# Designing a nanobody against nitrogen regulatory protein P-II

A leucine sits among acidic side chains on a helix of nitrogen regulatory protein P-II from Borreliaceae, our target. What should a nanobody offer such a surface? Every structure and binding outcome here comes from computation, and none has been measured.

Target: MTKFYNYRIEIVSNLSLELDVFECIEKIEQELGESIYYSKIGNVYGKGKKGEKHGNGVWPEENFILIIYTSNQSIVERLKDIVDDLNRSYPTEGINLFVLRNS

Starting nanobody: QVQLQESGGGLVQPGGSLRLSCAASGDTFSIYIMGWYRQSPGKQRELVATISRSGRTAHVYSVKGRFTISRENAKNAWYLQMNSLKPEDTGVYYCHARIYGSTGSWGQGTQVTVSS

Computed backbone of the complex, before any changes:
Amino acid sequence: MTKFYNYRIEIVSNLSLELDVFECIEKIEQELGESIYYSKIGNVYGKGKKGEKHGNGVWPEENFILIIYTSNQSIVERLKDIVDDLNRSYPTEGINLFVLRNS
Amino acid sequence: QVQLQESGGGLVQPGGSLRLSCAASGDTFSIYIMGWYRQSPGKQRELVATISRSGRTAHVYSVKGRFTISRENAKNAWYLQMNSLKPEDTGVYYCHARIYGSTGSWGQGTQVTVSS
Repeated sequence: MTKFYNYRIEIVSNLSLELDVFECIEKIEQELGESIYYSKIGNVYGKGKKGEKHGNGVWPEENFILIIYTSNQSIVERLKDIVDDLNRSYPTEGINLFVLRNS
Repeated sequence: QVQLQESGGGLVQPGGSLRLSCAASGDTFSIYIMGWYRQSPGKQRELVATISRSGRTAHVYSVKGRFTISRENAKNAWYLQMNSLKPEDTGVYYCHARIYGSTGSWGQGTQVTVSS
């Protein structure tokens, strides 16, 4: 049977924030009484406004990606809140949340 | 504010081991997230490993299986056990400790040199 979800959430974050992200996920699970399942891809590098590798010898920072499928809108909203808070607290580290919504 | 002092650096041959220590003074040790960072000549400072308040750890891909971050609350200290050292591990190693929402504090660094 094909699994059907309303949302795919991707969190792309600097590795320095990984432990903060997981602690936040655990807190959300406790608050909602619901497990948040994810897949993690480590050792990620890419192009963005910060951390981009250039020919000037700057070393790119290591990132990770979490992929989360859920139909629970409360999980989406709480993850958005956490990522927004981390961005305010650590603007130079880099963390982004992307949500693809199934119509 | 926490004050940090690194120790344990030195010269070691490839394949050797070192154990770095970061001693903390000032505030209650257990509220901090700590990270080991390193800076190679001509490069920017980079994360090596980090440990949370609850003892969760993360290591960059290049050191997984070789380096282990740990802490000892009774001694107000964090450690980096570095095994199977390679020349590319050469650099100044810094400890950094922060609480959520703060920029944190840096130690002064300890030199690690891996060469034959």

Numbering is sequential along each chain, with no antibody scheme, and mutations always belong to the binder.

Initially, the binder's T50, S52 and R56 in CDR2 rest against target L19, and R56 pairs with target E26. Framework L47, V60 and Y61 cover target L15, S16, N43 and E62. CDR3 reaches target S16, D20, D85, L86 and Y90.

## Y100D+S102T

Problem: Does Y100D+S102T push predicted affinity up or down?

Solution: Neither, it seems, and we keep the starting design. In CDR3, Y100 hydrogen-bonds to target D85 and lies against L86, while S102 grazes target Y90. Neither replacement holds a contact, suggesting these interactions are dispensable or offset by new packing between binder I33 and target L19.

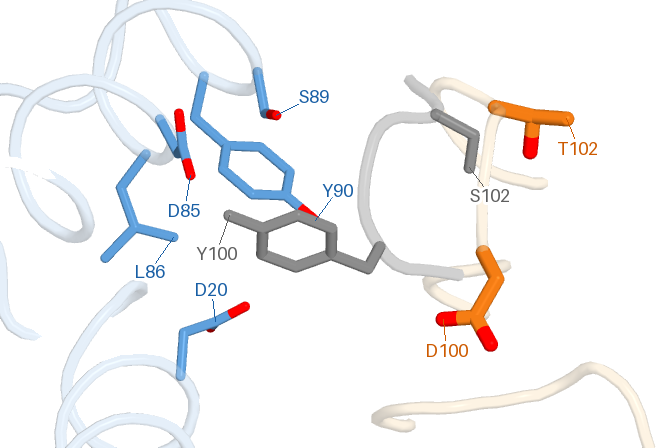
Y100D+S102T near target D85, L86 and Y90, with old side chains gray, new ones orange and target residues blue. Dashes in these pictures mark polar contacts in a single prediction; the text goes by what most predictions agree on, which may be fewer bonds.

## I51F+R53A+A58K+G101V

Problem: What does I51F+R53A+A58K+G101V do to predicted affinity?

Solution: It lowers it sharply, leaving no reliable binding geometry. The three original CDR2 residues only brush the target, while G101 in CDR3 makes a backbone hydrogen bond to target Y90. Valine may restrict that backbone, but we cannot separate four mutations.

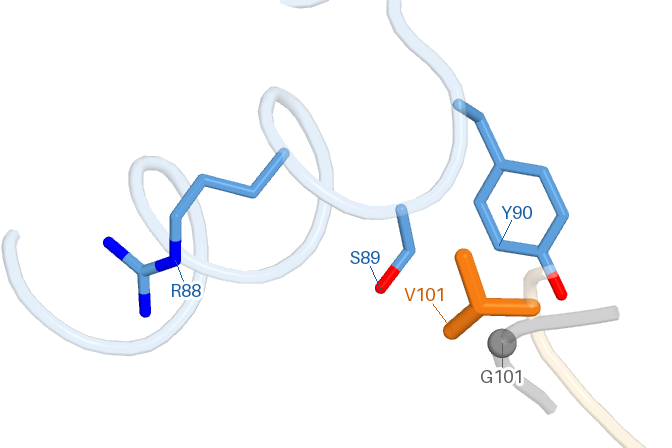
G101V laid onto the earlier pose, near target R88, S89 and Y90.

## Y32R+A58V

Problem: How does predicted affinity change with Y32R+A58V?

Solution: It rises, making this the best design so far. In CDR1, Y32 has no lasting contact, whereas arginine forms salt bridges with target D20 and E23. In CDR2, A58 just reaches target E18, whereas valine nestles against L15, E18 and L19. Charge pairing and nonpolar packing may both help, despite a few contacts lost elsewhere.

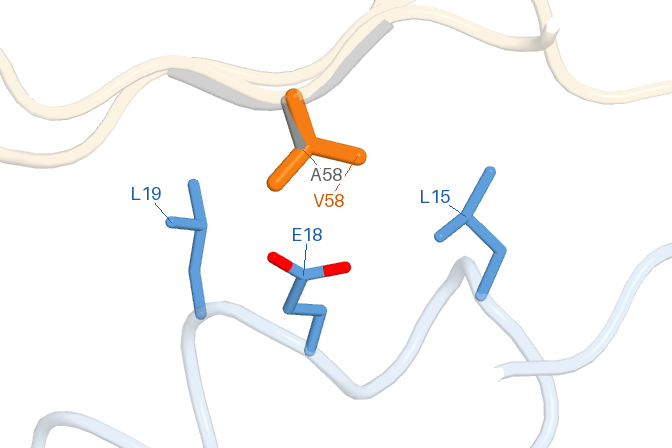
A58V beside target L15, E18 and L19.

## R98G+S102A

Problem: Is R98G+S102A predicted to bind more poorly than the best design so far?

Solution: Yes, far more poorly, with no dependable pose. R98 in CDR3 hydrogen-bonds to the backbone of target S16, pairs with D20 and leans on Y90. Glycine has no side chain for this work, a likelier cause than the change at peripheral S102.

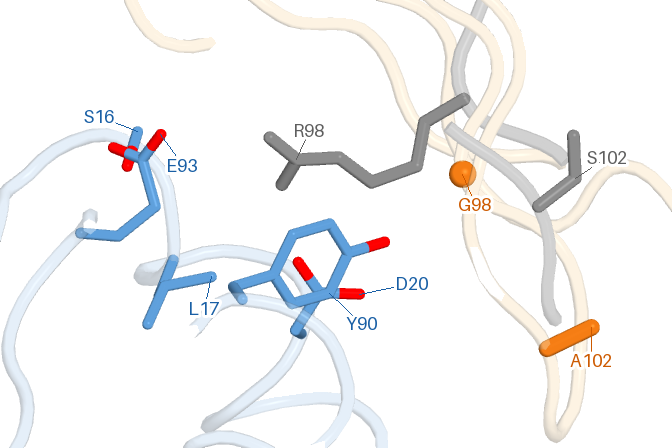
R98G+S102A near target S16, D20 and Y90.

## V58N+R98H

Problem: Would you expect V58N+R98H to move affinity up or down?

Solution: Down, steeply, and the model cannot place the binder with confidence. Asparagine brings a polar group where valine meets target L15 and L19. Histidine is shorter than arginine and mostly neutral, a poor partner for target D20. Either could be responsible.

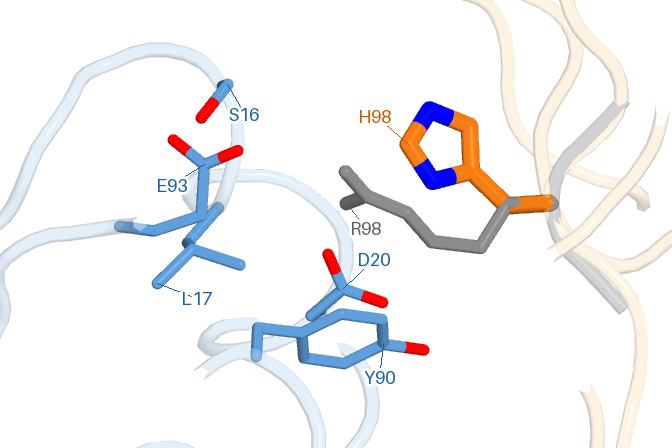
R98H laid onto the earlier pose, near target S16, D20 and Y90.

## S52D+S54K

Problem: Tell me what S52D+S54K does to modelled affinity.

Solution: It raises it, and we carry both CDR2 mutations forward. S52 skims target L19 and E23, while aspartate sits more closely against L19. S54 makes no steady contact, while lysine reaches target E26. That extra salt bridge plausibly helps, even as binder R56 loses packing on target L19 and F22.

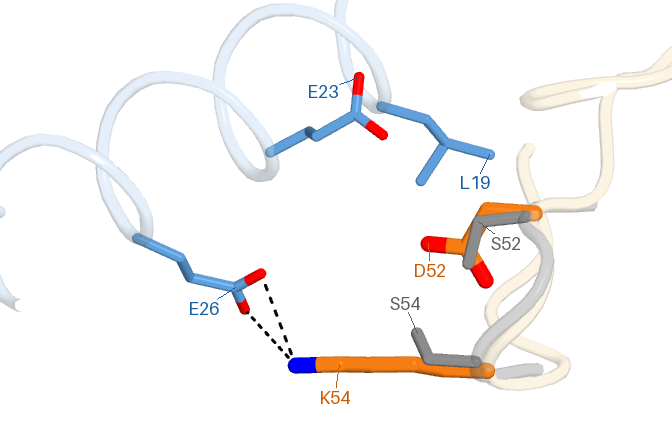
S52D+S54K beside target L19, E23 and E26.

## R32T+T103I

Problem: Describe the change in predicted affinity from R32T+T103I.

Solution: It falls. R32 bridges to target D20 and E23 and by now hydrogen-bonds to Y90; short, neutral threonine only grazes E23. Binder D52 also ends up near that like-charged glutamate. T103I in CDR3 loses just faint contacts, so the missing arginine probably matters more.

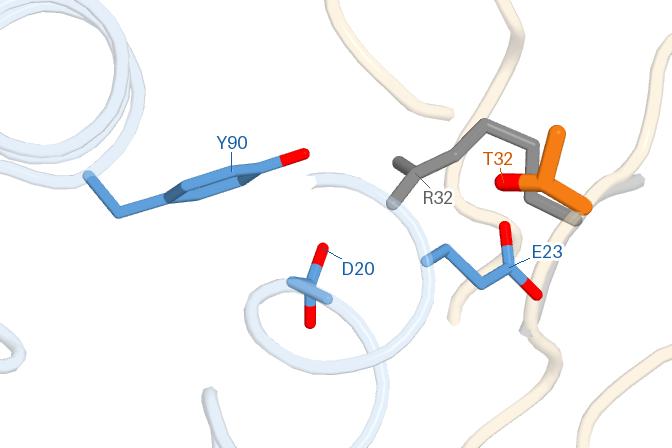
R32T beside target D20, E23 and Y90.

## R56K+R98L

Problem: Is R56K+R98L a poorer binder in the model?

Solution: Yes, much poorer, with no credible pose. Lysine retains the charge with which R56 in CDR2 pairs with target E26. Leucine at 98 can neither bridge to target D20 nor hydrogen-bond to S16, making it the stronger suspect.

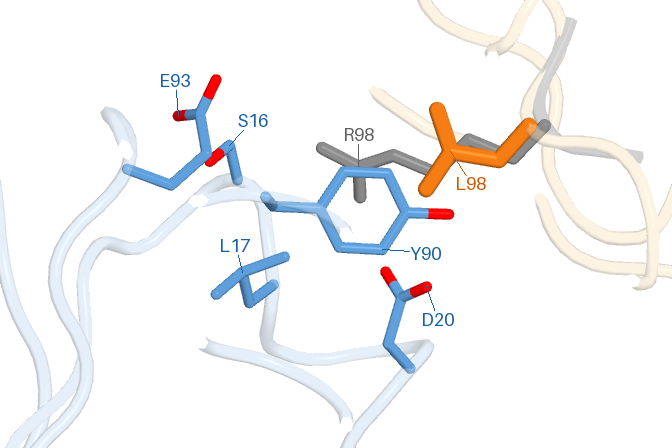
R98L laid onto the earlier pose, near target S16, D20 and Y90.

## F29S+S102G+T103E+G104Q

Problem: Which way does F29S+S102G+T103E+G104Q push predicted affinity?

Solution: Up, and we keep all four. In CDR3, Q104 lies against target Y90, which G104 does not reach, and binder R98 gains a salt bridge to target E93. G102 picks up light contact with target S89 and Y90 as position 103 loses it. CDR1 position 29 stays uninvolved. The reshaped CDR3 may fit better, though no mutation earns individual credit.

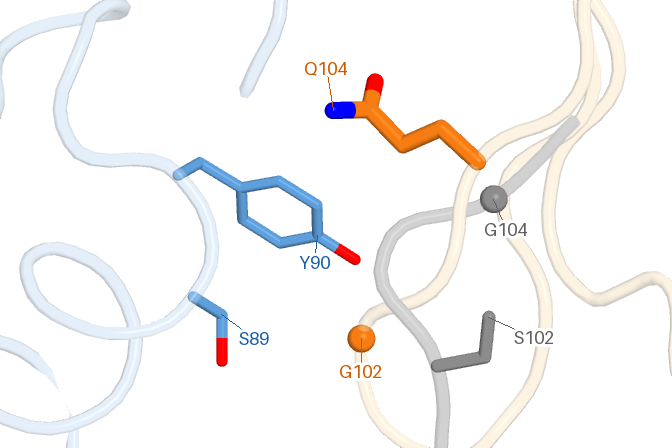
S102G+G104Q beside target S89 and Y90.

## R32I+I51T+K54L+R98K

Problem: What does R32I+I51T+K54L+R98K do to computed affinity?

Solution: It lowers it. I32 and L54 give up the salt bridges to target D20, E23 and E26, while position 51 still only brushes L19. K98 loses target E93 but keeps S16, D20 and Y90, suggesting lysine can partly substitute for arginine.

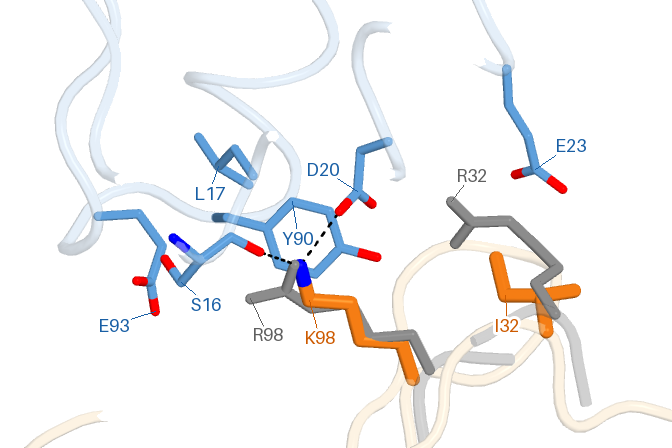
R98K+R32I near target S16, D20, E23, Y90 and E93.

## R32Y+D52S+G102S+Q104G

Problem: How does predicted affinity respond to R32Y+D52S+G102S+Q104G?

Solution: It falls a long way. All four restore starting residues. Y32 offers one hydrogen bond to target D20 in place of two salt bridges, S52 loosens against target L19, and G104 loses target Y90, which S102 merely skims. Binder R98 also releases target E93. These losses probably add up.

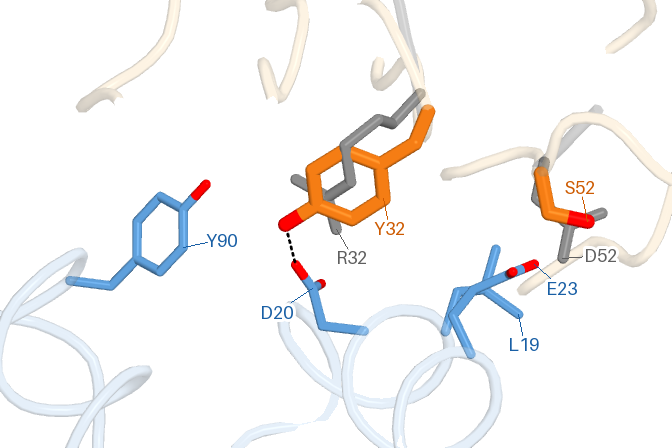
R32Y+D52S beside target L19, D20, E23 and Y90.

## R32Y+M34R+I99V+G102R

Problem: Is R32Y+M34R+I99V+G102R expected to be a poorer binder than the best design so far?

Solution: Yes, by a wide margin. Y32 hydrogen-bonds to target D20 and Y90 but supplies no charge. R102 gains a salt bridge to target D85 and packing on S89 and Y90, evidently without compensating. Positions 34 and 99 hold no target contact before or after, so any harm there may lie in the nanobody's own fold.

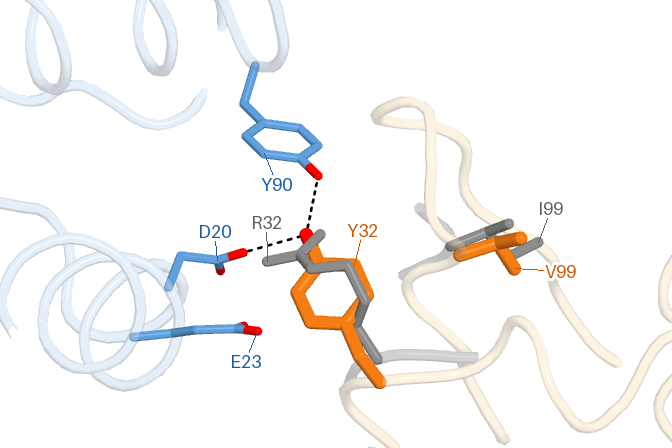
R32Y+I99V, with target D20, E23 and Y90.

## I33Y+T50N+R56A+V58D

Problem: In your view, does I33Y+T50N+R56A+V58D send predicted affinity up or down?

Solution: Far down, and no convincing pose emerges. I33 in CDR1 and V58 flank target L19, with T50 at its edge. Tyrosine may crowd this patch, and aspartate puts a negative charge beside target E18 and the leucines. Alanine also removes R56's means of pairing with target E26.

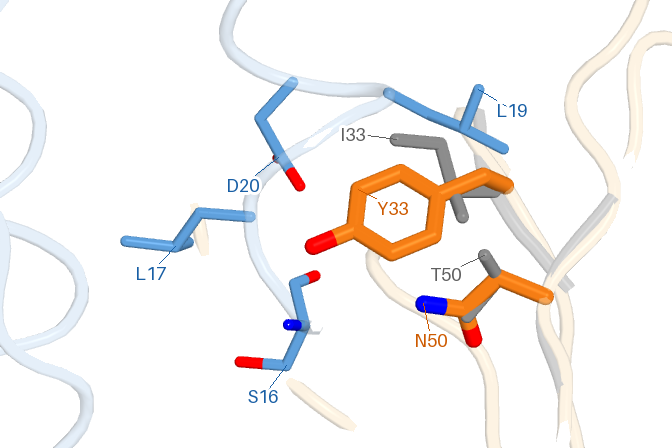
I33Y+T50N laid onto the earlier pose, near target L19 and D20.

## R32H+I33K

Problem: Tell me what R32H+I33K does to predicted affinity.

Solution: It lowers it greatly. H32 keeps only the hydrogen bond to target Y90. K33 abandons target L19 and takes over S16 and D20 from binder R98, while binder Q104 loses target Y90. The new charge appears to compete with an existing one at the cost of nonpolar packing.

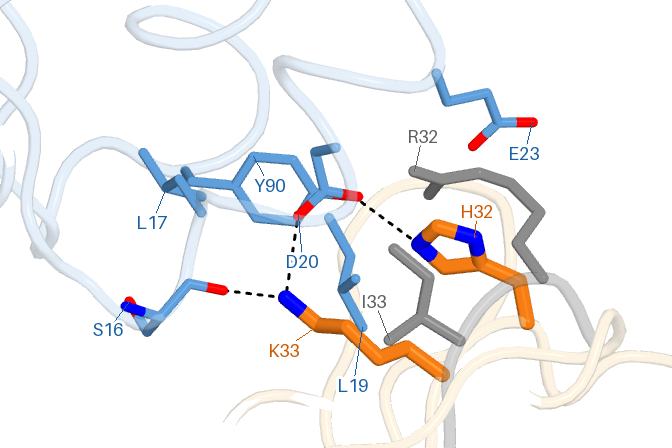
I33K+R32H near target S16, L19, D20, E23 and Y90.

## T50L+D52R+R56K+R98L

Problem: Describe what happens to modelled affinity with T50L+D52R+R56K+R98L.

Solution: It drops steeply, with no trustworthy pose. Leucine again cannot make R98's polar contacts with target S16, D20 and E93. Since R56K+R98L already fares this badly, we learn little about the larger side chains at 50 and 52 near target L19.

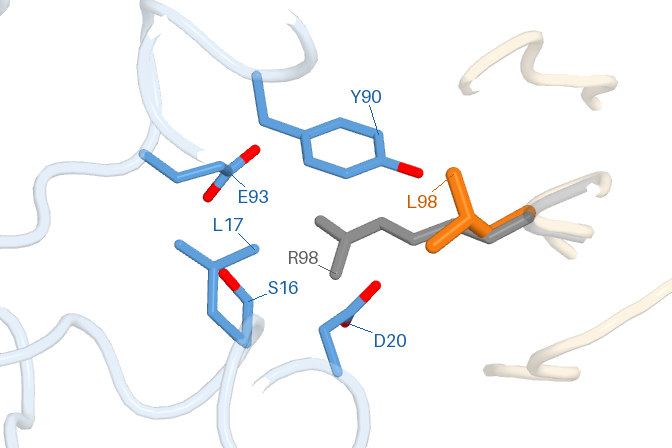
R98L laid onto the earlier pose, near target S16, D20, Y90 and E93.

## I31L+I33M+K54S+E103P

Problem: Is I31L+I33M+K54S+E103P a poorer binder by prediction?

Solution: Yes, poorer. M33 preserves isoleucine's packing on target L19 and D20 and adds E23, while positions 31 and 103 remain out of contact. But S54 loses target E26, and binder R98 loses target E93, perhaps because proline alters CDR3. The missing salt bridges are a plausible cause.

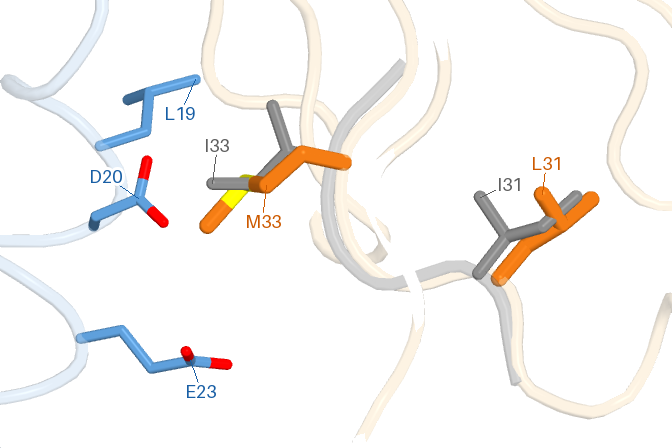
I33M+I31L, with target L19, D20 and E23.

## I33L+I51R+R98E+G102R

Problem: Does I33L+I51R+R98E+G102R take computed affinity up or down?

Solution: Down, heavily. E98 still meets target Y90 but forfeits S16, D20 and E93. L33 keeps target L19 and loses D20, while Q104 slips off target Y90. The new arginines form no salt bridges: R51 grazes target L19 and R102 rests on S89. Positive charge seems useful only where suitably placed.

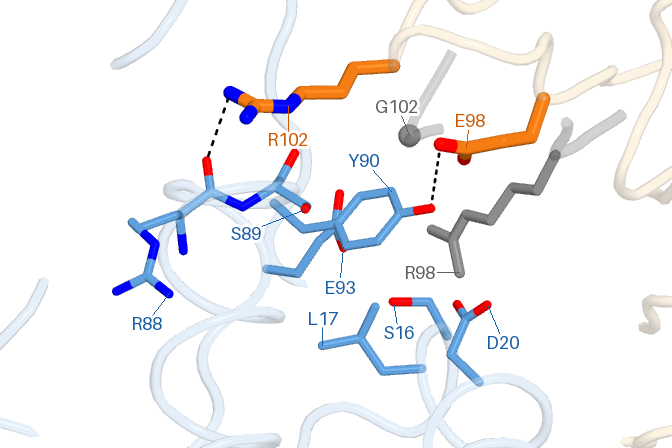
R98E+G102R near target D20, S89, Y90 and E93.

## T50S+R98E

Problem: What does T50S+R98E do to predicted affinity?

Solution: It lowers it severely, and the binder shifts on the target. Serine, like threonine, only brushes target L19. E98 retains target Y90 but now sits near negatively charged D20, so attraction turned into repulsion is the likely explanation.

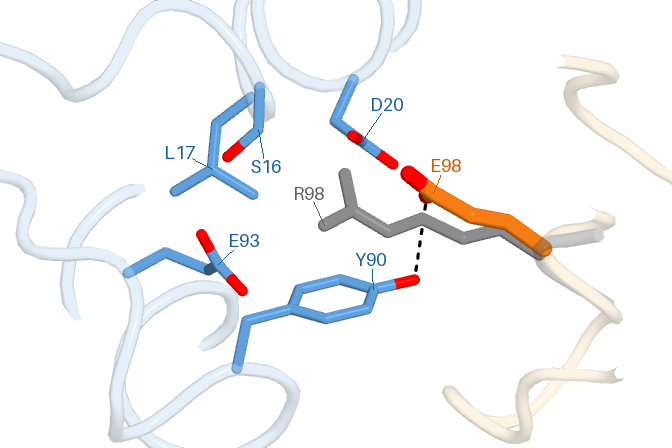
R98E near target S16, D20, Y90 and E93.

## The final design

The best design overall is F29S+Y32R+S52D+S54K+A58V+S102G+T103E+G104Q. It is predicted to bind far better than the starting nanobody, with a confidently modelled interface.

Final sequence: QVQLQESGGGLVQPGGSLRLSCAASGDTSSIRIMGWYRQSPGKQRELVATIDRKGRTVHVYSVKGRFTISRENAKNAWYLQMNSLKPEDTGVYYCHARIYGGEQSWGQGTQVTVSS

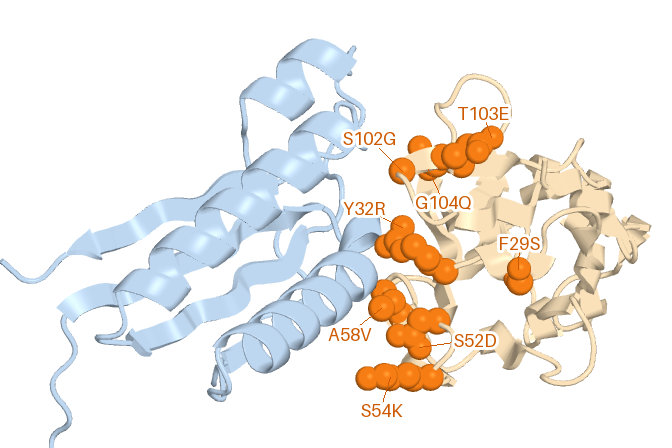
The whole final complex, target pale blue and binder pale orange, with side chains that differ from the start as orange spheres.

## What this target wants from a binder

The predictions favor long, positive side chains facing the target's acids: R98 for D20 and E93, R32 for D20 and E23, and K54 and R56 for E26. The two arginines sharing D20 have the strongest support, since every mutant replacing either fares worse, though always alongside other mutations.

They also favor modest nonpolar side chains, I33 and V58, around target L19, with framework L47 covering target L15. Binder D52 adds packing on target L19, Q104 meets target Y90, and Y61 holds target N43 and E62.

In these models, the things to avoid are neutral or acidic residues at 98, loss of charge at 32 or 54, and polar or charged replacements at 33 and 58. Extra positive charge is no general remedy: it appears to help when it reaches an acid without displacing contacts already in place.